# Changing a nanobody against single-stranded DNA-binding protein

The target, single-stranded DNA-binding protein: MSGSVNKVILVGNLGKDPEVRRGQSGAKIVSFSLATSDTWNDRVSGERRERTEWHRIVIFNDRLADLAESFLRKGRKVYLEGALQTRKWTGQDGTENYTTEVIVDRFRGELVLLDSRPEGETQF

The starting nanobody, numbered sequentially along its chain: QVQLQESGGGSVQPGGSLTLSCAASGYTSSIYRMGWFRQAPGKENEGVAAINLVYGRLTYADSVKGRFTISRDNAKDTVYLRMNSLKPEDTAIYYCASRDIKNVRSGKWNYWGQGTQVTVSS

Here is the predicted structure of the unmutated complex.
């Protein structure tokens, strides 16, 4: 049996505030969209170009979910490590659909806040 | 639940140095900030120094800047307060405190140690 690697590393900004829900066990689950952008100059026109990709992030890790809920807001910048997972779901018309997410699970993953400090923190 | 245990207190002459330690145990992954407070006889509890464990930012009261240094041991759940150039007015019971991630907005310090006495006198 061959070994494999399923690892995603992203640095980007949140598109909106995280959503918080509870799983079947009552465990906290935090999700958000993360934007990553590439910027380059067009070879012909010289114009600055930008391409943004949106990633769906789901955090099952208890500590990192608490961290995300407490500190992450729209526009905040993070470094994260997770894994790709594609889930299937059925639409109202019976159509099967697929959504790919970056999963930060209980045993693997990282979330590092890259902003300086939470807004409104008092001296003591 | 988190438990905090201070150590390193004692008596020293003016100009001397002491280092306080605060060991955290229990559910320490929930802690985002740790700090030191002090209470002199007849006075209110006041903040001395704090460290934000998420961003690494250090905070000091004006009265101790340049003399005290807060630091942490990344391999242990332990925070230190190195106190140099001690003055009689630094005499107090020093308390370690921690703030949980869930209390970012409220600013409440959730857990407190029992305190350790620091006495600065000739």

All structures and binding effects here are model predictions, and experiments might show something different.

## Y55->K, I101->K and W109->F

The first variant combined Y55->K in the binder's CDR2 with I101->K and W109->F in CDR3, and was predicted to bind more loosely than the starting design. It added positive charge and shrank an aromatic ring system. Neither version could be placed reliably on the target, so contacts could not explain the difference. The starting design was kept.

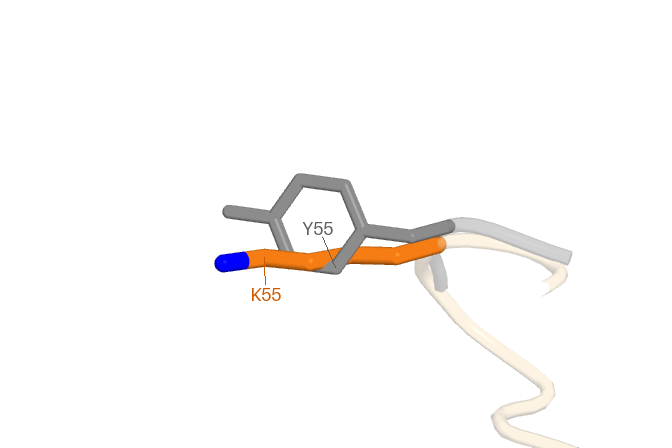
Y55->K, with the old binder laid onto the new pose and no target residue near enough to draw; close-ups show old side chains in gray, new ones in orange and target residues in blue. These views use one predicted model apiece and draw its polar contacts as dashes; a bond that most other predictions lack is treated as absent in the text.

## S29->Q

Relative to the starting design, S29->Q in CDR1 gave a roughly equivalent binder in the predictions. Glutamine offers hydrogen bonds at a longer reach than serine, but the binding position remained uncertain. The change was not kept.

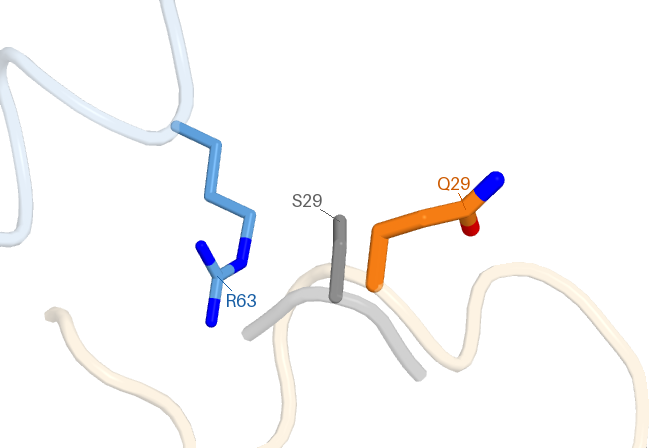
S29->Q with target R63.

## Y32->W, I101->H and W109->V

In simulations of the complex, the variant with Y32->W in CDR1 and I101->H and W109->V in CDR3 was predicted to bind less favorably than the starting design. One aromatic side chain grew, another was removed, and an aliphatic one became polar. With the placement still unresolved, no contact could be blamed, and the starting design stayed.

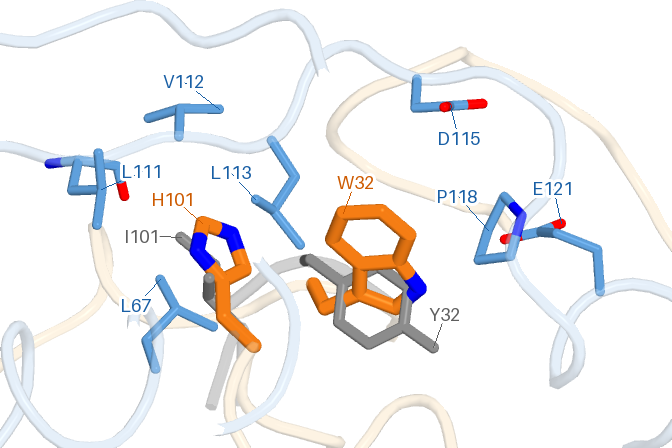
I101->H and Y32->W, with the old binder laid onto the new pose, shown with target L67, L111, V112, L113, D115, P118 and E121.

## S29->Q, V54->A and G56->R

The predicted outcome of S29->Q together with V54->A and G56->R in CDR2 was a large improvement. The binder now had a well-defined position. Its Q29 lay against target R63, with a backbone hydrogen bond to that residue. A54 nestled against target F71 and L113, and its backbone hydrogen-bonded to that of L113. R56 formed a salt bridge with target E110 and rested on V112.

A small side chain at 54 may have let CDR2 approach the target's strand, while arginine supplied both a complementary charge and a long aliphatic stem. S29->Q had done little alone, which pointed toward the CDR2 changes without separating them. This variant became the best design so far.

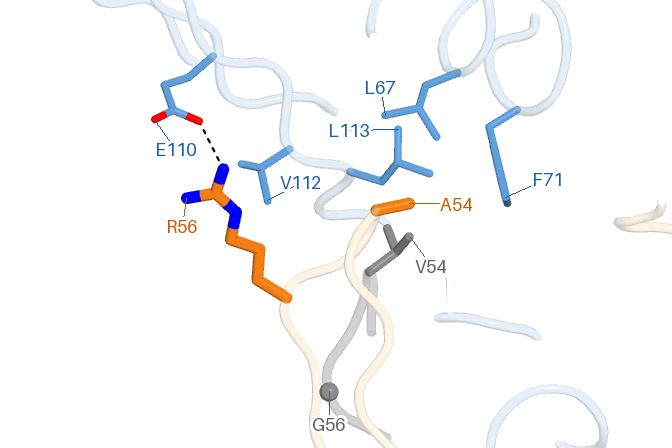
V54->A and G56->R with target L67, F71, E110, V112 and L113.

## Y55->W and I101->T

After Y55->W and I101->T, the modelled interface was plausibly more stable than in the best design so far. Binder Y55 had lain against target F71, L113 and R117. Tryptophan kept those neighbors, reached P118 and hydrogen-bonded to the backbone of D115, as suits a broader ring with a donor NH. At binder position 101, isoleucine had touched target D66 and L67, whereas the smaller, polar threonine met S70.

There were apparent costs: binder Q29 lost its backbone bond to target R63, A54 no longer nestled against L113, and framework R72 came near the like-charged R63. The gain could not be assigned to either change alone, and both were carried forward.

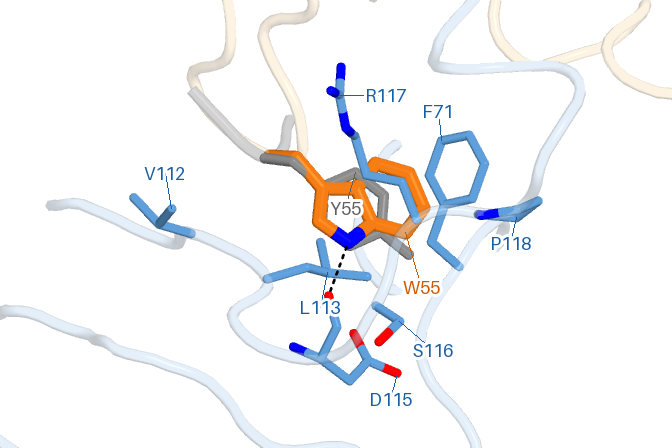
Y55->W with target F71, V112, L113, D115, S116, R117 and P118.

## T101->E

The variant with T101->E was flagged in the predictions as probably much looser than the best design so far. Glutamate kept threonine's contact with target S70 and added F71. Elsewhere, binder R57 bonded to the backbone of target D115, and binder T59 and Y60 engaged Q123.

These added contacts did not explain the loss. One possibility is that a carboxylate was costly to bury beside a phenyl ring, on a helix that already carried the acidic D66. T101 was retained.

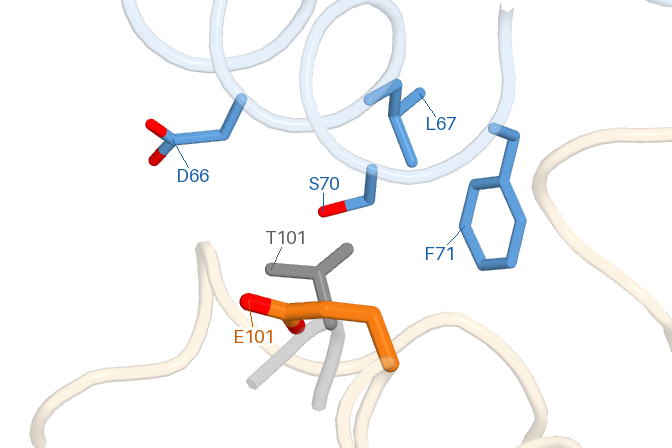
T101->E with target D66, L67, S70 and F71.

## V104->A

Relative to the best design so far, V104->A in CDR3 made a better predicted binder. Both valine and alanine touched target F71, so the contacts offered no clear reason. A methyl group may have preserved the hydrophobic contact with less crowding around a ring that CDR2 also approached. A104 was carried forward.

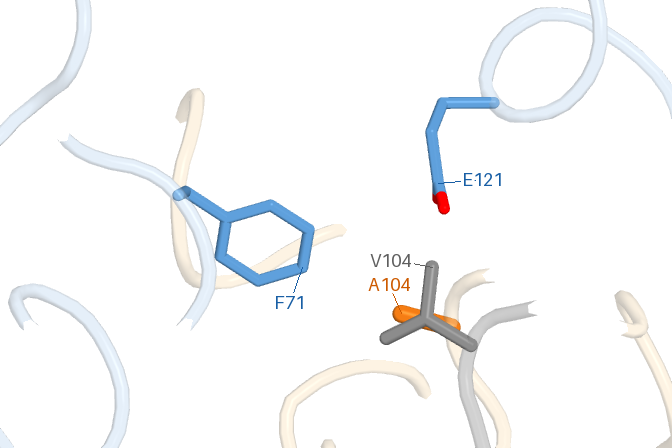
V104->A with target F71 and E121.

## R56->G

In simulations, the R56->G variant was predicted to bind far less favorably than the best design so far. Glycine made no lasting contact, giving up the salt bridge to target E110 and the contact with V112. A hydrogen bond from binder Q29 to target D66 also disappeared.

This reversal isolated one of the earlier CDR2 changes and suggested that the arginine was an anchor, although glycine may also have made the loop more flexible. R56 stayed.

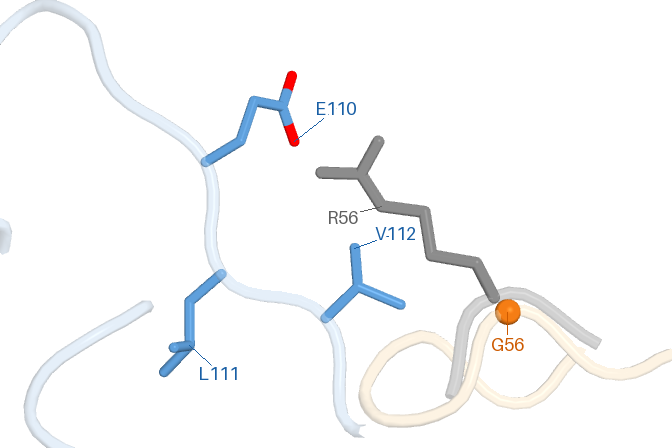
R56->G with target E110, L111 and V112.

## S30->T

The computed outcome of S30->T in CDR1 was essentially no change. Serine had only grazed target D66, and threonine, with its extra methyl group, sat against it. Binder Q29 lost its hydrogen bond to D66 and touched D62, while binder T101 gained a bond to D66. These exchanges may have cancelled out, and S30 was kept.

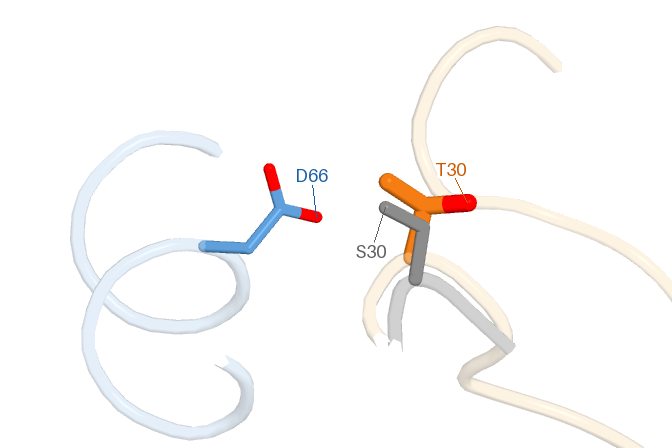
S30->T with target D66.

## A54->L and R56->Q

The interface after A54->L and R56->Q was predicted to be far less stable, and the binder could no longer be positioned with confidence. Previously, A54 had touched target F71 and bonded backbone to backbone with L113, while R56 had engaged E110 and V112.

Leucine may have been too bulky for that close approach, and neutral glutamine cannot form a salt bridge. Either could have caused the loss, and neither was kept.

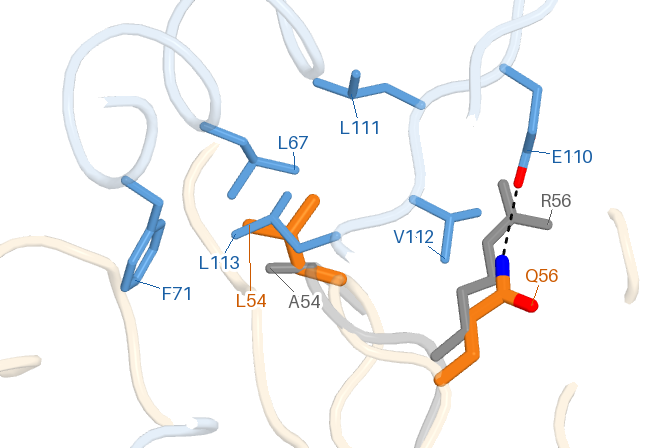
A54->L and R56->Q with target L67, F71, E110, L111, V112 and L113.

## R33->P

R33->P in CDR1 was flagged by the modelling as probably much looser than the best design so far, and left the binder's placement uncertain. R33 had hydrogen-bonded to the backbone of target Q123, despite lying near the positively charged R117. Proline removes that side-chain donor and the backbone NH, and restricts the chain's shape, so the cause could have been lost bonding or a distorted binder. R33 stayed.

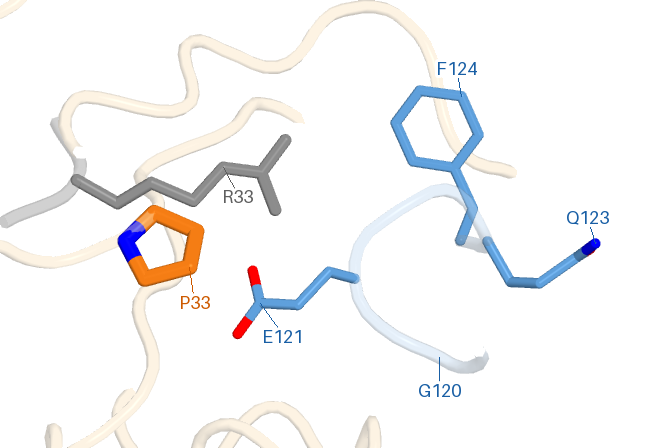
R33->P with target G120, E121, Q123 and F124.

## Q29->E, A50->W and R57->Q

Relative to the best design so far, Q29->E with the CDR2 changes A50->W and R57->Q made a much poorer predicted binder. Binder position 29 exchanged its hydrogen bond to target D66 for contact with R63 and a place near the like-charged D62. Where A50 had touched only target F124, tryptophan also met E121 and T122. Q57 kept arginine's contact with target R117 and added a hydrogen bond to it.

Target E121 also switched its salt bridge from binder R99 to R33. Repulsion at 29 or crowding at 50 might have outweighed the new contacts, but the effects could not be separated. All three changes were dropped.

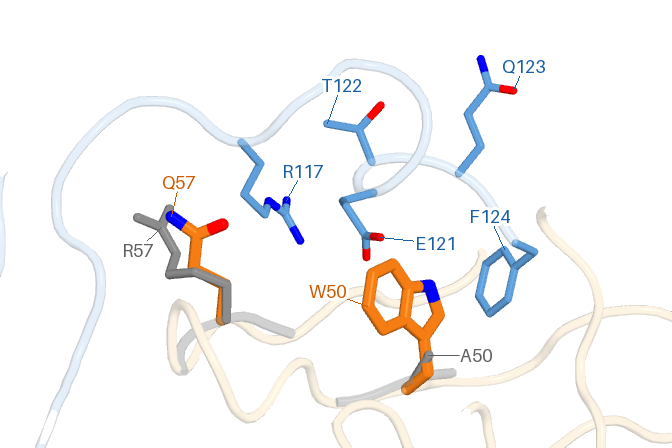
A50->W and R57->Q with target R117, E121, T122, Q123 and F124.

## L53->F, A54->V and W55->Y

In simulations, the CDR2 variant with L53->F, A54->V and W55->Y was computed to bind far less favorably than the best design so far. Binder L53 had brushed target R63 and L67, and phenylalanine brushed only R63. V54 kept alanine's F71 contact and backbone bond while adding side-chain contact with target L67 and L113, so valine could be accommodated. Y55 retained target L113 and P118 but lost F71, R117 and the bond to D115.

Binder R33 gained a salt bridge with target E121. The reduced coverage at 55 was a plausible but unproven cause of the loss, and the variant was set aside.

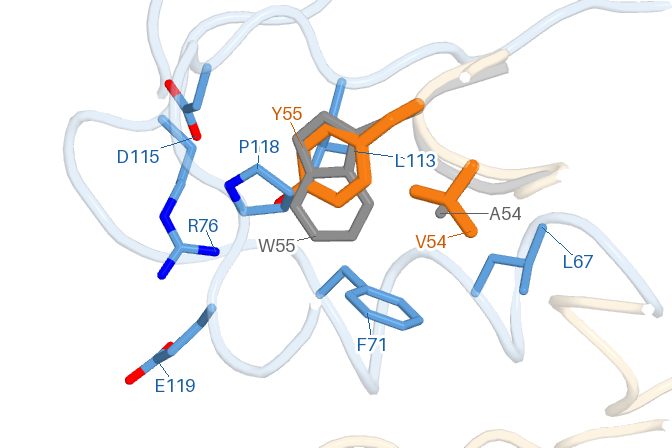
W55->Y and A54->V with target L67, F71, R76, L113, D115, P118 and E119.

## Y32->G, R33->S and R99->G

The predicted outcome of Y32->G and R33->S in CDR1 with R99->G in CDR3 was a large loss. Binder Y32 had lain against target F71 and E121 and hydrogen-bonded to E121, R33 had bonded to the Q123 backbone, and R99 had formed a salt bridge with E121. None of the small replacements held a contact.

Binder N52 also lost its bond to E121, and W55 and R57 left target R117. New contacts with target D62, E119 and T122 apparently could not replace this network, and the larger side chains stayed.

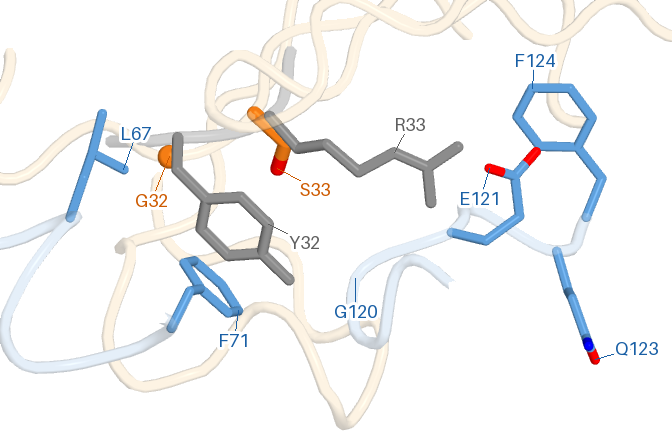
R33->S and Y32->G with target L67, F71, G120, E121, Q123 and F124.

## Q29->S

After Q29->S, the modelled interface was plausibly as stable as before. Serine lost glutamine's hydrogen bond to target D66 and only skimmed D62, R63 and D66. Meanwhile, binder R33 gained a salt bridge with target E121, and binder T101 touched D66. As in the earlier test of S29->Q, the choice between these neutral residues seemed to matter little. Q29 was retained.

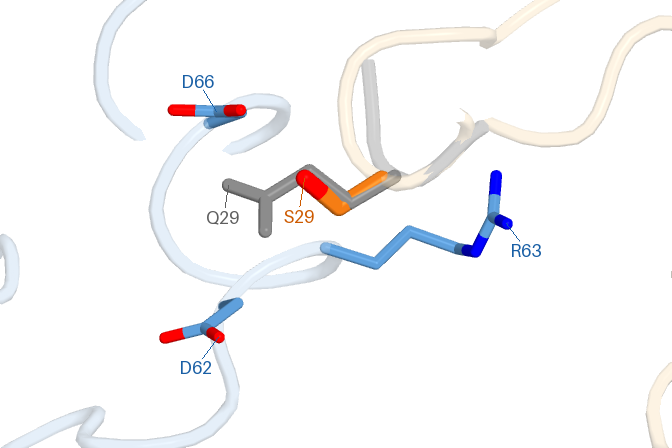
Q29->S with target D62, R63 and D66.

## L53->I, W55->K and R56->Y

The variant with L53->I, W55->K and R56->Y was flagged in the predictions as probably much looser than the best design so far, with no dependable binding position. Binder L53 had made only glancing contacts, but W55 and R56 had held the target's strand and adjoining loop. Lysine lacks tryptophan's flat surface and might be repelled by target R117, while tyrosine offers no positive charge for E110. Individual effects were unresolved, and none of the changes was kept.

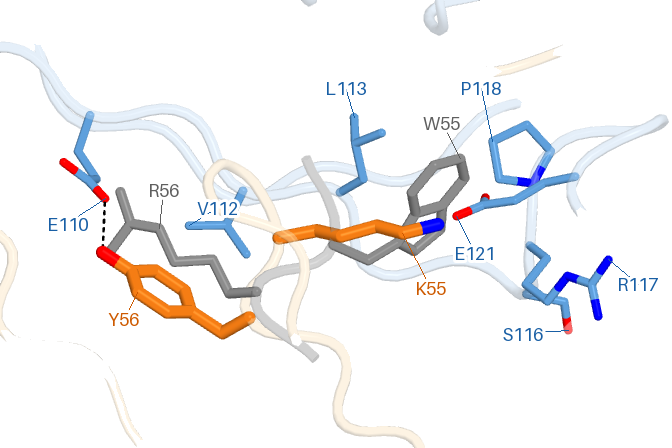
W55->K and R56->Y with target E110, V112, L113, S116, R117, P118 and E121.

## N52->S and R57->K

Relative to the best design so far, N52->S and R57->K in CDR2 made a much poorer predicted binder. N52 had hydrogen-bonded to target E121, which the shorter serine scarcely reached. R57 had lain against target R117, whereas lysine only grazed P118. Binder Y32 also lost its close fit against E121, although R33 gained bonds to target E121 and T122, and A54 touched L67.

These chemically conservative changes may have sacrificed reach at 52 and a flat guanidinium surface at 57. Both were rejected.

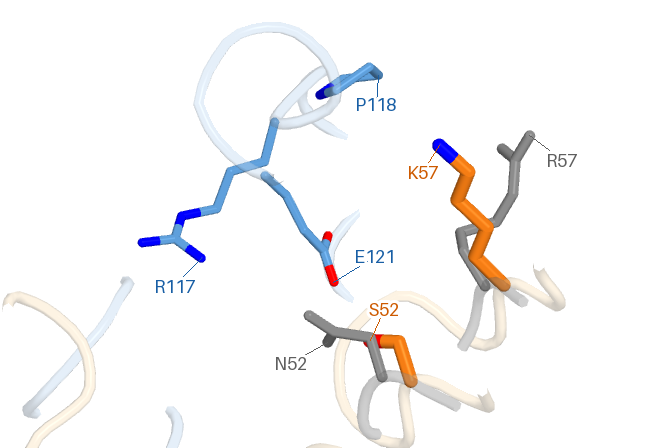
R57->K and N52->S with target R117, P118 and E121.

## The final design and what the target favors

The best design overall was the V104->A variant, which also carried S29->Q, V54->A, Y55->W, G56->R and I101->T. It had a confidently modelled interface and was predicted to bind far better than the start.

Its sequence: QVQLQESGGGSVQPGGSLTLSCAASGYTQSIYRMGWFRQAPGKENEGVAAINLAWRRLTYADSVKGRFTISRDNAKDTVYLRMNSLKPEDTAIYYCASRDTKNARSGKWNYWGQGTQVTVSS

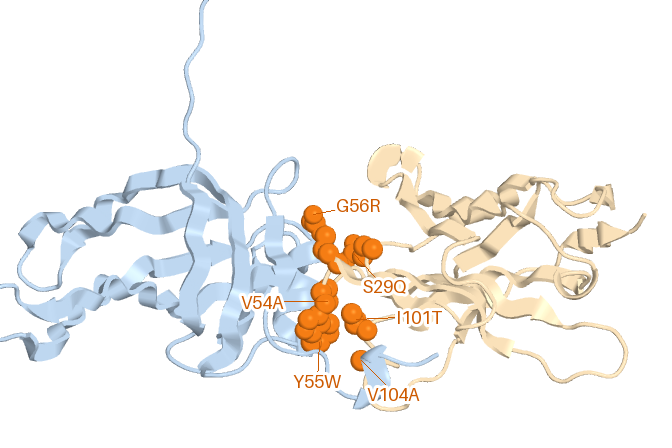
The final complex, with the target in pale blue, the binder in pale orange and side chains that differ from the start as orange spheres.

The predictions favored a binder anchored through CDR2. Arginine at 56, paired with target E110 and resting on V112, had the clearest support. Beside it, they favored tryptophan at 55 to cover target F71, L113, R117 and P118, and alanine at 54, with its backbone bonded to L113, although neither was tested alone. Along the target's helix, small uncharged side chains were preferred: alanine at 104 against F71 and threonine at 101 against S70.

The target's tail was held by polar and aromatic side chains. Binder Y32, N52 and R99 engaged E121, R33 bonded to the Q123 backbone, R57 lay against R117, and F37, A50, T59 and W109 surrounded F124. At the other edge, target R63 met the backbone of binder T28 and I31 and formed a salt bridge with framework D77, while positions 29 and 30 tolerated the neutral polar swaps tried.

The predictions argued most directly against glycine at 56, proline at 33 and glutamate at 101. Combined changes also cautioned against bulk at 50 or 54, an acid at 29, and shortening the side chains around target E121. Added contacts alone were a poor guide to better predicted binding.